The starting design was a 117-residue nanobody (VHH), modelled against a PqqD family protein from Aquirufa, where it sat on a largely helical surface rich in acidic residues.

Target sequence: MNYIFNEERVLLTQLGEEGVLYDIQTNEYFTLNETLFIIVDGIKNGLTLTEIGEVLMNQYDIDKELCHQEMTKGIQQLLEKDIISEQKNA

Starting nanobody: QWQLVESGGGLVQAGGSLRLSCTASGFDISFHLMGWYRQTAGNEREWVAFISSRGRTTYADSVKGRFTISRDNAKNTVYLQMNSLKPEDTAVYYCAAIDPKPLTRSWGQGTPVTVSS

In silico complex, binder last:
């Protein structure tokens, strides 16, 4: 299952350990905590969810189950705000 | 200036083995997620293996059981032991260092591996 970052609509900016997204169409800003920033930035850079999960586990020394839970929640939030879209036909 | 330099690639017969090395200069790999990727002509780079700063290893399904990633932080070096090589393993292999914020994959120049039938 692959996702794409909606880079023609949304701008990602790093702010210290966190991030900010700017939606060009709505002129709205969204703050990203550290975990969401890594997830969004990973998708933008073409990493798979497996790769992003390994980055998170290395950064925070968490196990696979917790990482999966956090990634699932993060992906859902990003989909709801149209920051990312599902890529058809994996 | 920092860089990654891969070595150990070459021509090998199917069923054979090669050991790739990746030595970093200009930065310390001790706290980095390190990995290997490979690329065939006309395709995007494909993830092969990761080794965490704490030594946890993860592999793509296509190489599990045949490839082993390891690290020697004292030598600032990462290795990929490739056993039971198949012609489909033919690719240019790239070492990568992964920084999380911003997420950046720092690449070496690659080392070519050719597996003949």

Every structure and outcome here reflects how a prediction model saw the interface, and none was measured in a lab. Residues are numbered sequentially along each chain, not by an antibody scheme.

The nanobody's framework residues Tyr37 and Trp47 met the target's Glu51, while Leu33 in CDR1 lay against the same helix. CDR2 followed the target from Glu51 to Asp61. CDR3 brought Lys101 and Arg105 up to target glutamates and, between them, set Leu103 against the target's Leu47.

## Design 1: Ser53Asn/Lys101Arg/Leu103Phe

In the starting binder, Ser53 hydrogen-bonded to the target's Asn58, and Lys101 formed salt bridges with its Glu17 and Glu34. Leu103 touched target Leu47 and made a backbone hydrogen bond to Asp41.

With all three replaced, predicted affinity decreased, and the starting design was kept. The model could not place the variant reliably. Each new side chain was larger, so crowding is plausible, but no one substitution can be blamed.

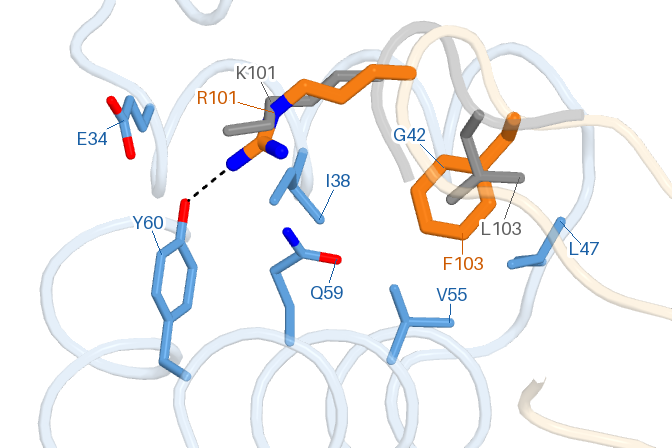
Lys101Arg and Leu103Phe, with old side chains in gray, new ones in orange and target residues, including Glu34, Ile38 and Leu47, in blue. Only one of the repeated predictions is pictured each time, with dashes for its possible hydrogen bonds; a bond that most other predictions lack is treated as absent in the text.

## Design 2: Leu103Ile

This substitution changed only the shape of the CDR3 leucine beside the target's Asp41 and Leu47, moving its branch closer to the backbone. Predicted affinity increased, making this the best design so far.

Ile103 preserved the leucine's contacts and also nestled against the target's Ile38 and Asp41. Its shape probably suited this partly hydrophobic patch better, and it was carried forward.

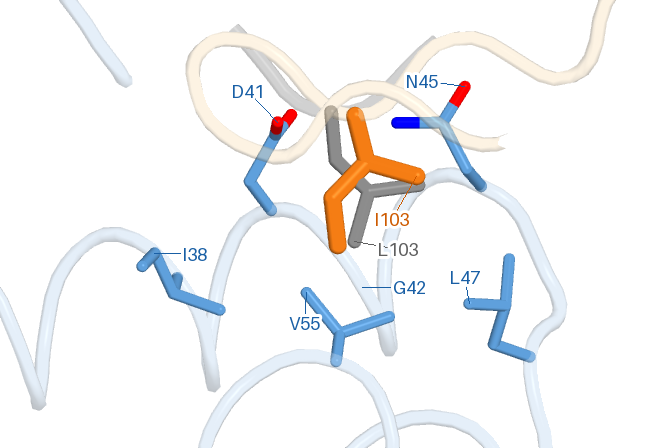
Leu103Ile among target residues Ile38, Asp41, Gly42, Asn45, Leu47 and Val55.

## Design 3: Leu33Ile

The same swap was made in CDR1, where Leu33 rested on the target's Glu54, Val55 and Asn58. Here it decreased predicted affinity, and leucine stayed.

Ile33 touched the same residues, but contacts elsewhere shifted. The binder's Ile103 gained packing, for example, while its Arg54 lost a salt bridge to target Asp61. The cost may have come from this resettling, since the local contacts do not explain it.

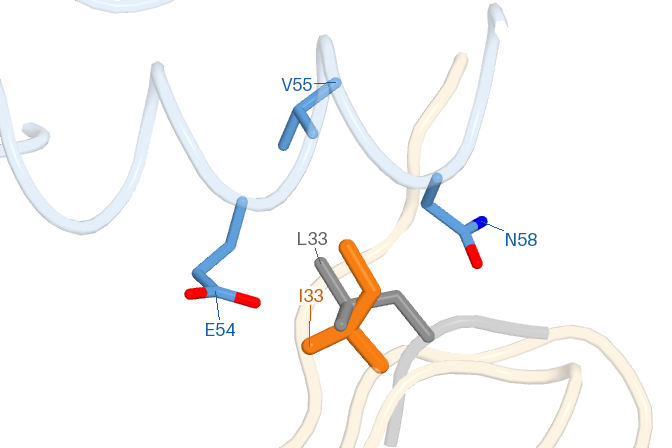
Leu33Ile beside the target's Glu54, Val55 and Asn58.

## Design 4: Arg105Leu

Arg105 in CDR3 formed a salt bridge with the target's Glu51, hydrogen-bonded to the backbone of Asn45 and lay against Leu47. Putting leucine there lowered predicted affinity.

Only a glancing contact with target Leu47 remained. Leucine is shorter and has no charge or side-chain hydrogen-bond donor, which likely accounts for the loss.

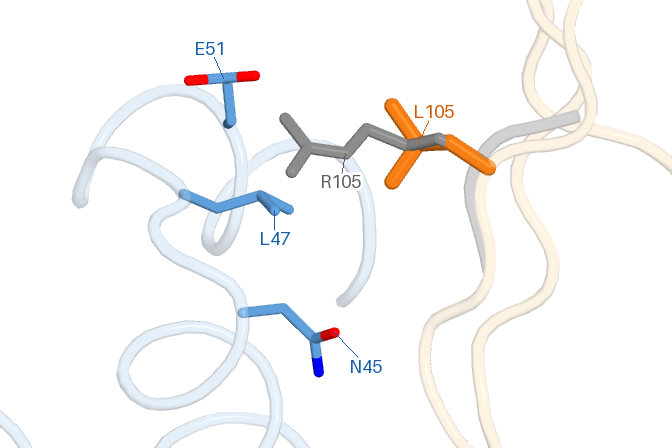
Arg105Leu with the target's Asn45, Leu47 and Glu51.

## Design 5: Pro102Arg

In the best design so far, Pro102 of CDR3 only brushed the target's Gln14, Phe37 and Asp41. When it became arginine, predicted affinity decreased sharply.

No dependable pose emerged. Proline restricts the backbone and may have helped shape CDR3 in this particular sequence, a role that would need little direct contact.

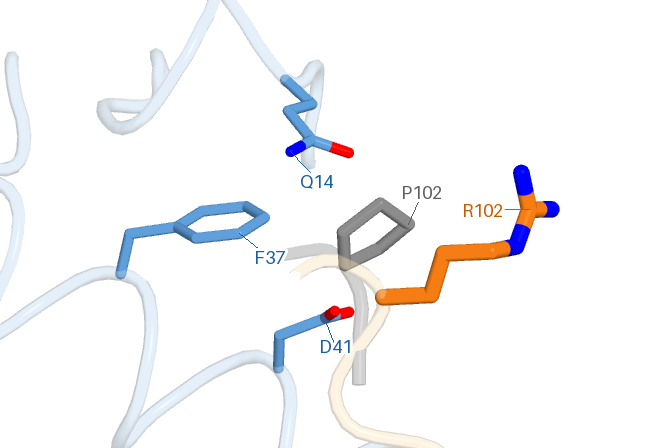
Pro102Arg near target residues Gln14, Phe37 and Asp41.

## Design 6: Leu33Ile/Thr58Asn/Lys101Arg

The binder's Leu33 and Thr58 both touched target Glu54, the threonine with a hydrogen bond, while Lys101 paired with target Glu17 and Glu34. The combination brought a decrease in predicted affinity.

The nanobody shifted on the target. Its new Asn58 hydrogen-bonded to target Glu54 and Lys64, but Arg101 merely grazed Glu17. Keeping the positive charge did not keep the salt bridges, which may have contributed.

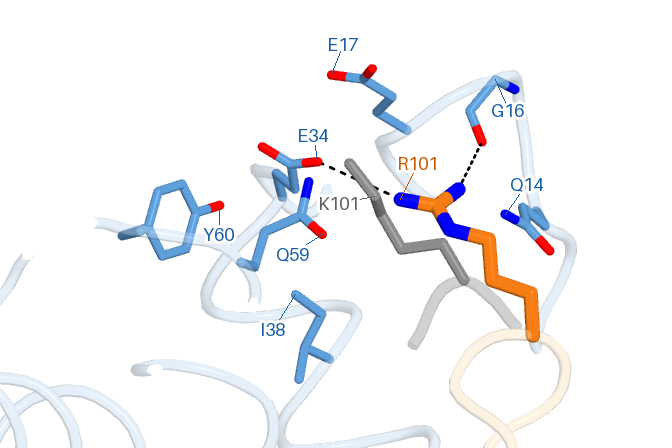
Lys101Arg with target residues including Glu17, Glu34 and Ile38.

## Design 7: Arg105Tyr

An aromatic ring replaced the binder arginine that spanned the target's Asn45, Leu47 and Glu51. Predicted affinity fell.

Tyr105 stayed against target Leu47, but the salt bridge and hydrogen bond were gone. Together with the leucine result, this suggests that packing alone could not replace arginine's polar interactions.

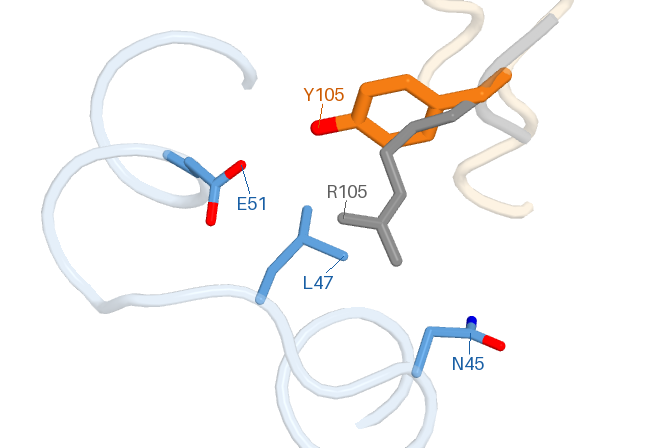
Arg105Tyr beside the target's Asn45, Leu47 and Glu51.

## Design 8: Leu33Lys/Arg54Lys/Lys101Glu

Each CDR received a substitution. Leu33 had covered target Val55 and its neighbours, Arg54 had engaged target Asp61 and the backbone of Met57 and Asn58, and Lys101 had faced target Glu17 and Glu34.

A large decrease in predicted affinity followed, with no trustworthy pose. Glu101 would probably be repelled by the target's glutamates, and Lys33 would put a charge into a packed site, but their effects were not separated.

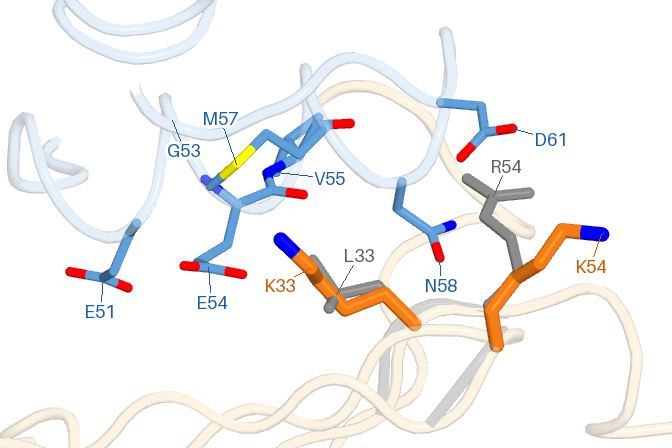
Leu33Lys and Arg54Lys laid onto the earlier design's pose, near target Glu54, Val55, Asn58 and Asp61.

## Design 9: Leu33Ser

A small polar side chain took the place of the CDR1 leucine lying across the target's Glu54, Val55 and Asn58. Predicted affinity dropped steeply.

Ser33 hydrogen-bonded to target Glu54 but no longer reached Val55 or Asn58, and the binder's Thr58 lost its hold on that glutamate. The new bond was apparently a poor exchange for hydrophobic bulk.

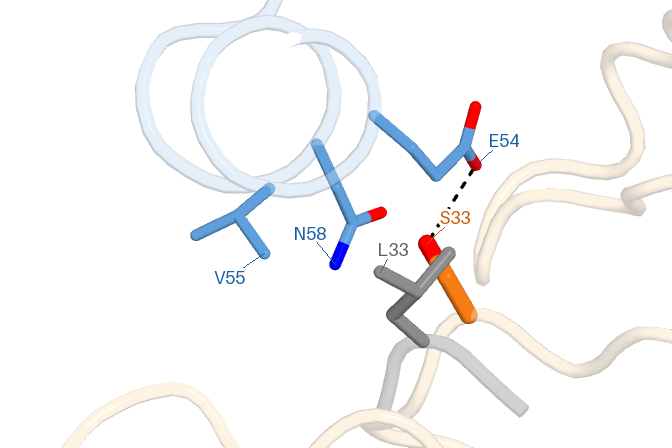
Leu33Ser with target residues Glu54, Val55 and Asn58.

## Design 10: Ile103Val

This substitution trimmed one carbon from the binder's Ile103, which sat against the target's Ile38, Asp41 and Leu47. The result was lower predicted affinity.

Val103 retained those partners, and added contact with target Gly42 and a backbone hydrogen bond to Asn45. The contacts therefore do not explain the decrease, though valine may have filled the space less completely.

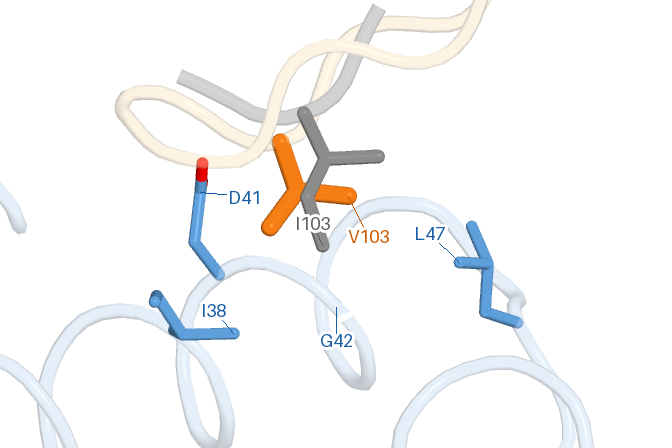
Ile103Val among the target's Ile38, Asp41, Gly42 and Leu47.

## Design 11: Arg56Met/Pro100Trp/Pro102Arg

Arg56 in CDR2 formed a salt bridge with target Glu54 and leaned on Met57. In CDR3, Pro100 touched target Gln59, and Pro102 made only faint contacts.

Replacing the three greatly decreased predicted affinity and left the binder's position uncertain. Losing both prolines could have loosened CDR3, although the bulky tryptophan or the missing salt bridge could also be responsible.

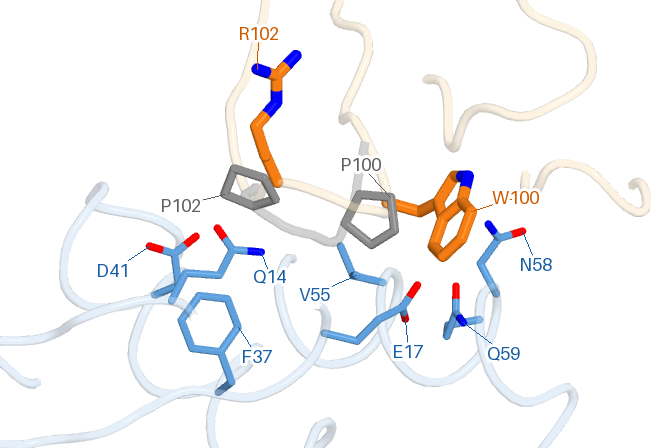
Pro100Trp and Pro102Arg with target residues including Phe37, Asp41 and Gln59.

## Design 12: Leu33Asp/Lys101Thr/Arg105Leu

The binder's Leu33 lay against target Glu54, Lys101 paired with target Glu17 and Glu34, and Arg105 with target Glu51. Predicted affinity decreased markedly when they were exchanged.

The model found no convincing placement. Removing two positive charges and adding a negative one probably made the binder a poor match for this acidic surface.

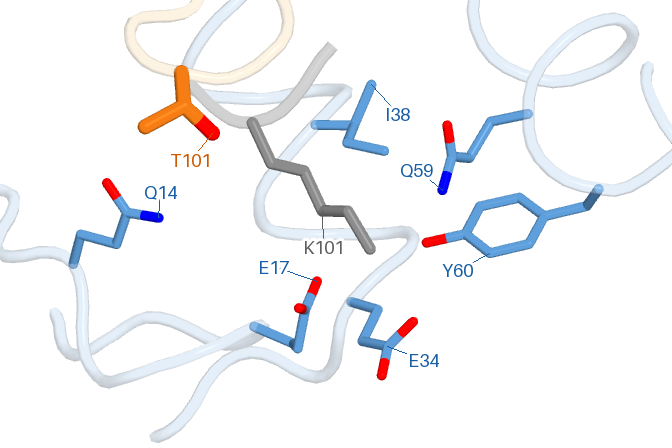
Lys101Thr laid onto the earlier design's pose, near target Glu17, Glu34 and Ile38.

## Design 13: Ser52Ile/Pro100Thr/Arg105Gly

Ser52 in CDR2 touched the target's Asn58, Pro100 met its Gln59, and Arg105 reached its Asn45, Leu47 and Glu51. This set of substitutions produced a large fall in predicted affinity.

The pose was too uncertain to read. Glycine could not supply arginine's side-chain contacts and, together with the loss of a proline, may have made CDR3 too flexible.

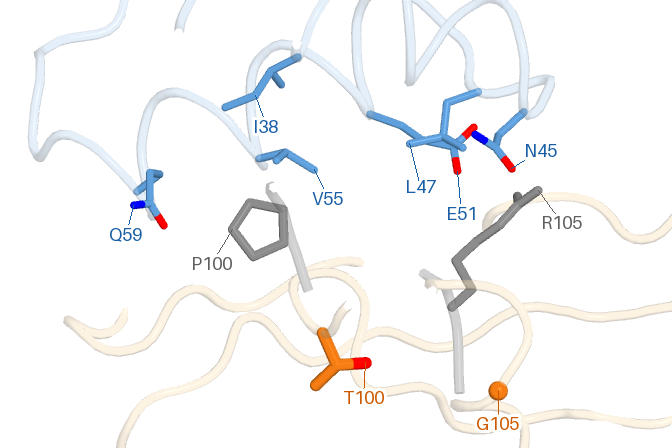
Arg105Gly and Pro100Thr laid onto the earlier design's pose, with target Asn45, Leu47, Glu51 and Gln59.

## Design 14: Arg54Phe/Pro100Val/Lys101Asp

The binder's Arg54 was salt-bridged to target Asp61, and its Lys101 to target Glu17 and Glu34, while Pro100 rested on target Gln59. Predicted affinity went down substantially.

Again the model settled on no clear arrangement. As in design 8, an acid replaced Lys101, so charge repulsion is a reasonable suspect, but neither design tested that alone.

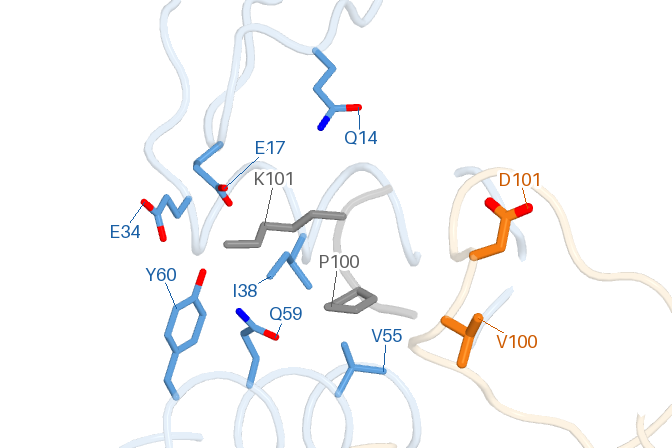
Lys101Asp and Pro100Val laid onto the earlier design's pose, with target Glu17, Glu34 and Gln59.

## Design 15: Ile29Asp/Arg56Lys/Ile103Ala

Ile29 in CDR1 had no lasting contact with the target. Arg56 engaged target Glu54 and Met57, and Ile103 fitted against target Ile38, Asp41 and Leu47. Together, the substitutions decreased predicted affinity.

Asp29 likewise found no steady partner, and Lys56 only skimmed target Ile62 and Asp63. Ala103 made backbone hydrogen bonds to target Asp41 and Asn45 but fell short of Ile38 and Leu47. Both the lost packing and the lost salt bridge may have mattered.

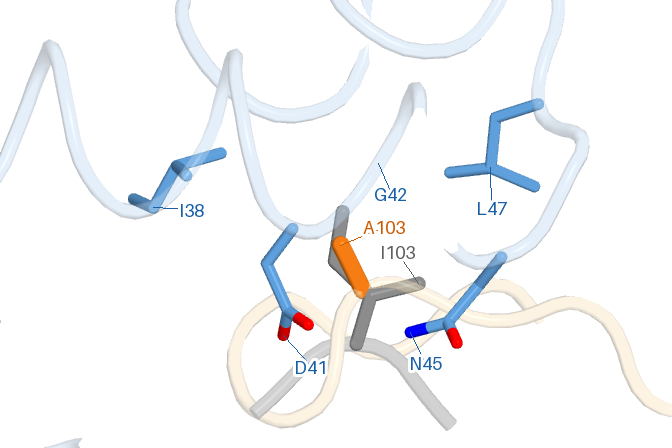
Ile103Ala among target residues Ile38, Asp41, Gly42, Asn45 and Leu47.

## Design 16: Leu33Ile/Ser53Thr/Pro102Arg

The binder's Leu33 rested on target Glu54, Val55 and Asn58, and Ser53 hydrogen-bonded to that asparagine. Pro102 lightly touched target Gln14, Phe37 and Asp41. Predicted affinity increased, and this variant replaced design 2 as the best design so far.

Ile33 kept the same partners, Thr53 added packing on target Asn58 while preserving the hydrogen bonding, and Arg102 just grazed target Asp41 and Asn45. Elsewhere, the binder's Ile98 and Arg105 gained packing on target Glu51, and Ile103 gained a backbone hydrogen bond to target Asn45. The binder's Arg54 let go of target Asp61.

Leu33Ile and Pro102Arg had each lowered predicted affinity alone, so their effects evidently depended on context. Threonine's extra methyl group may have helped, but Ser53Thr was never tried alone, and the credit belongs to the combination.

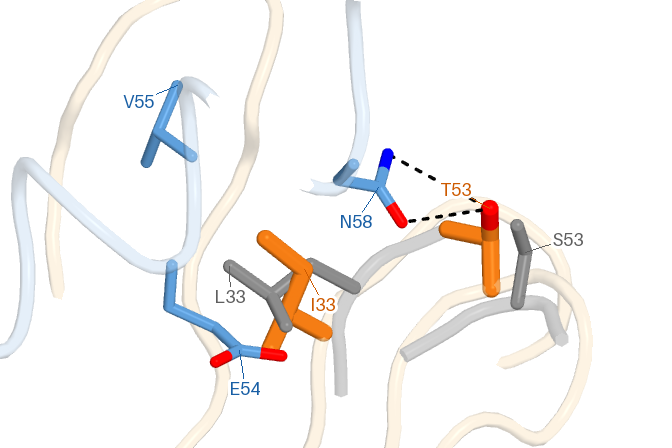
Leu33Ile and Ser53Thr beside the target's Glu54, Val55 and Asn58.

## Design 17: Phe50Arg/Pro100Thr/Arg102Asn

Phe50 in CDR2 lay across the target's Glu51 and Glu54, while the binder's Pro100 and Arg102 made only light contacts. Relative to design 16, predicted affinity decreased sharply.

Arg50 formed a salt bridge with target Glu54 but lost Glu51, and the binder's Trp47 came away from target Thr50. Thr100 hardly met the target, and Asn102 made a backbone hydrogen bond to its Asn45. The new polar contacts may not have repaid the lost aromatic packing, though the CDR3 changes could share the blame.

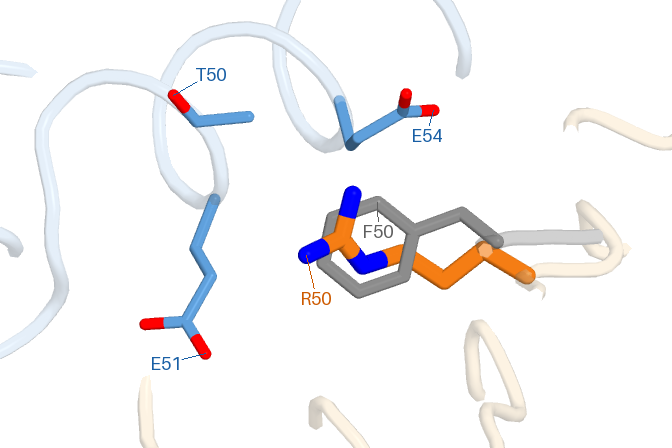
Phe50Arg with target residues Thr50, Glu51 and Glu54.

## What this target wants

Design 16 was the best overall, carrying Leu33Ile/Ser53Thr/Pro102Arg/Leu103Ile. Its predicted affinity was far higher than that of the starting design, and its interface was modelled with moderate confidence.

Final nanobody: QWQLVESGGGLVQAGGSLRLSCTASGFDISFHIMGWYRQTAGNEREWVAFISTRGRTTYADSVKGRFTISRDNAKNTVYLQMNSLKPEDTAVYYCAAIDPKRITRSWGQGTPVTVSS

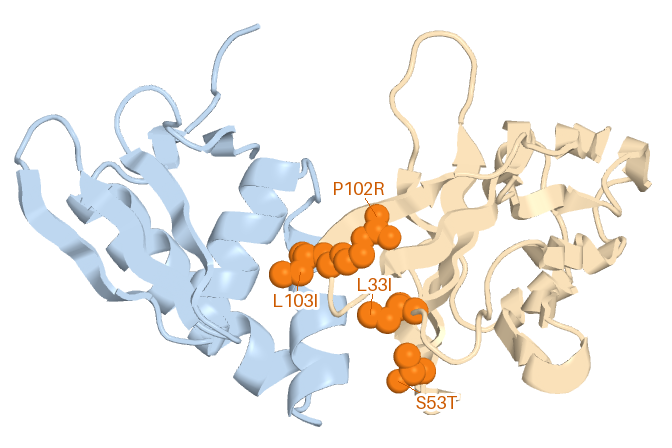
The whole final complex, with the target in pale blue, the binder in pale orange and the side chains that differ from the start as orange spheres.

The predictions favor well-fitted hydrophobic side chains supported by positive charges. At binder position 103, facing the target's Ile38 and Asp41, isoleucine did better than leucine or valine. At 105, arginine paired with target Glu51 and outperformed leucine and tyrosine. Position 33 appeared to need aliphatic bulk over target Val55, with isoleucine favored only alongside Thr53, which held target Asn58, and Arg102.

Other positions rest on weaker evidence. The binder's aromatic Tyr37, Trp47 and Phe50 covered the target's Thr50, Glu51 and Glu54, but the first two were never varied and Phe50 never alone. Every design that replaced Pro100, Lys101, Arg54 or Arg56 lost predicted affinity, always with other substitutions present.

The predictions argue against placing acids opposite the target's glutamates, shrinking the binder's side chains at 33 or 103, and giving up the charge at 105. They also give no support to adding positive charge indiscriminately: even on this acidic surface, the favored design kept its aromatic and aliphatic packing.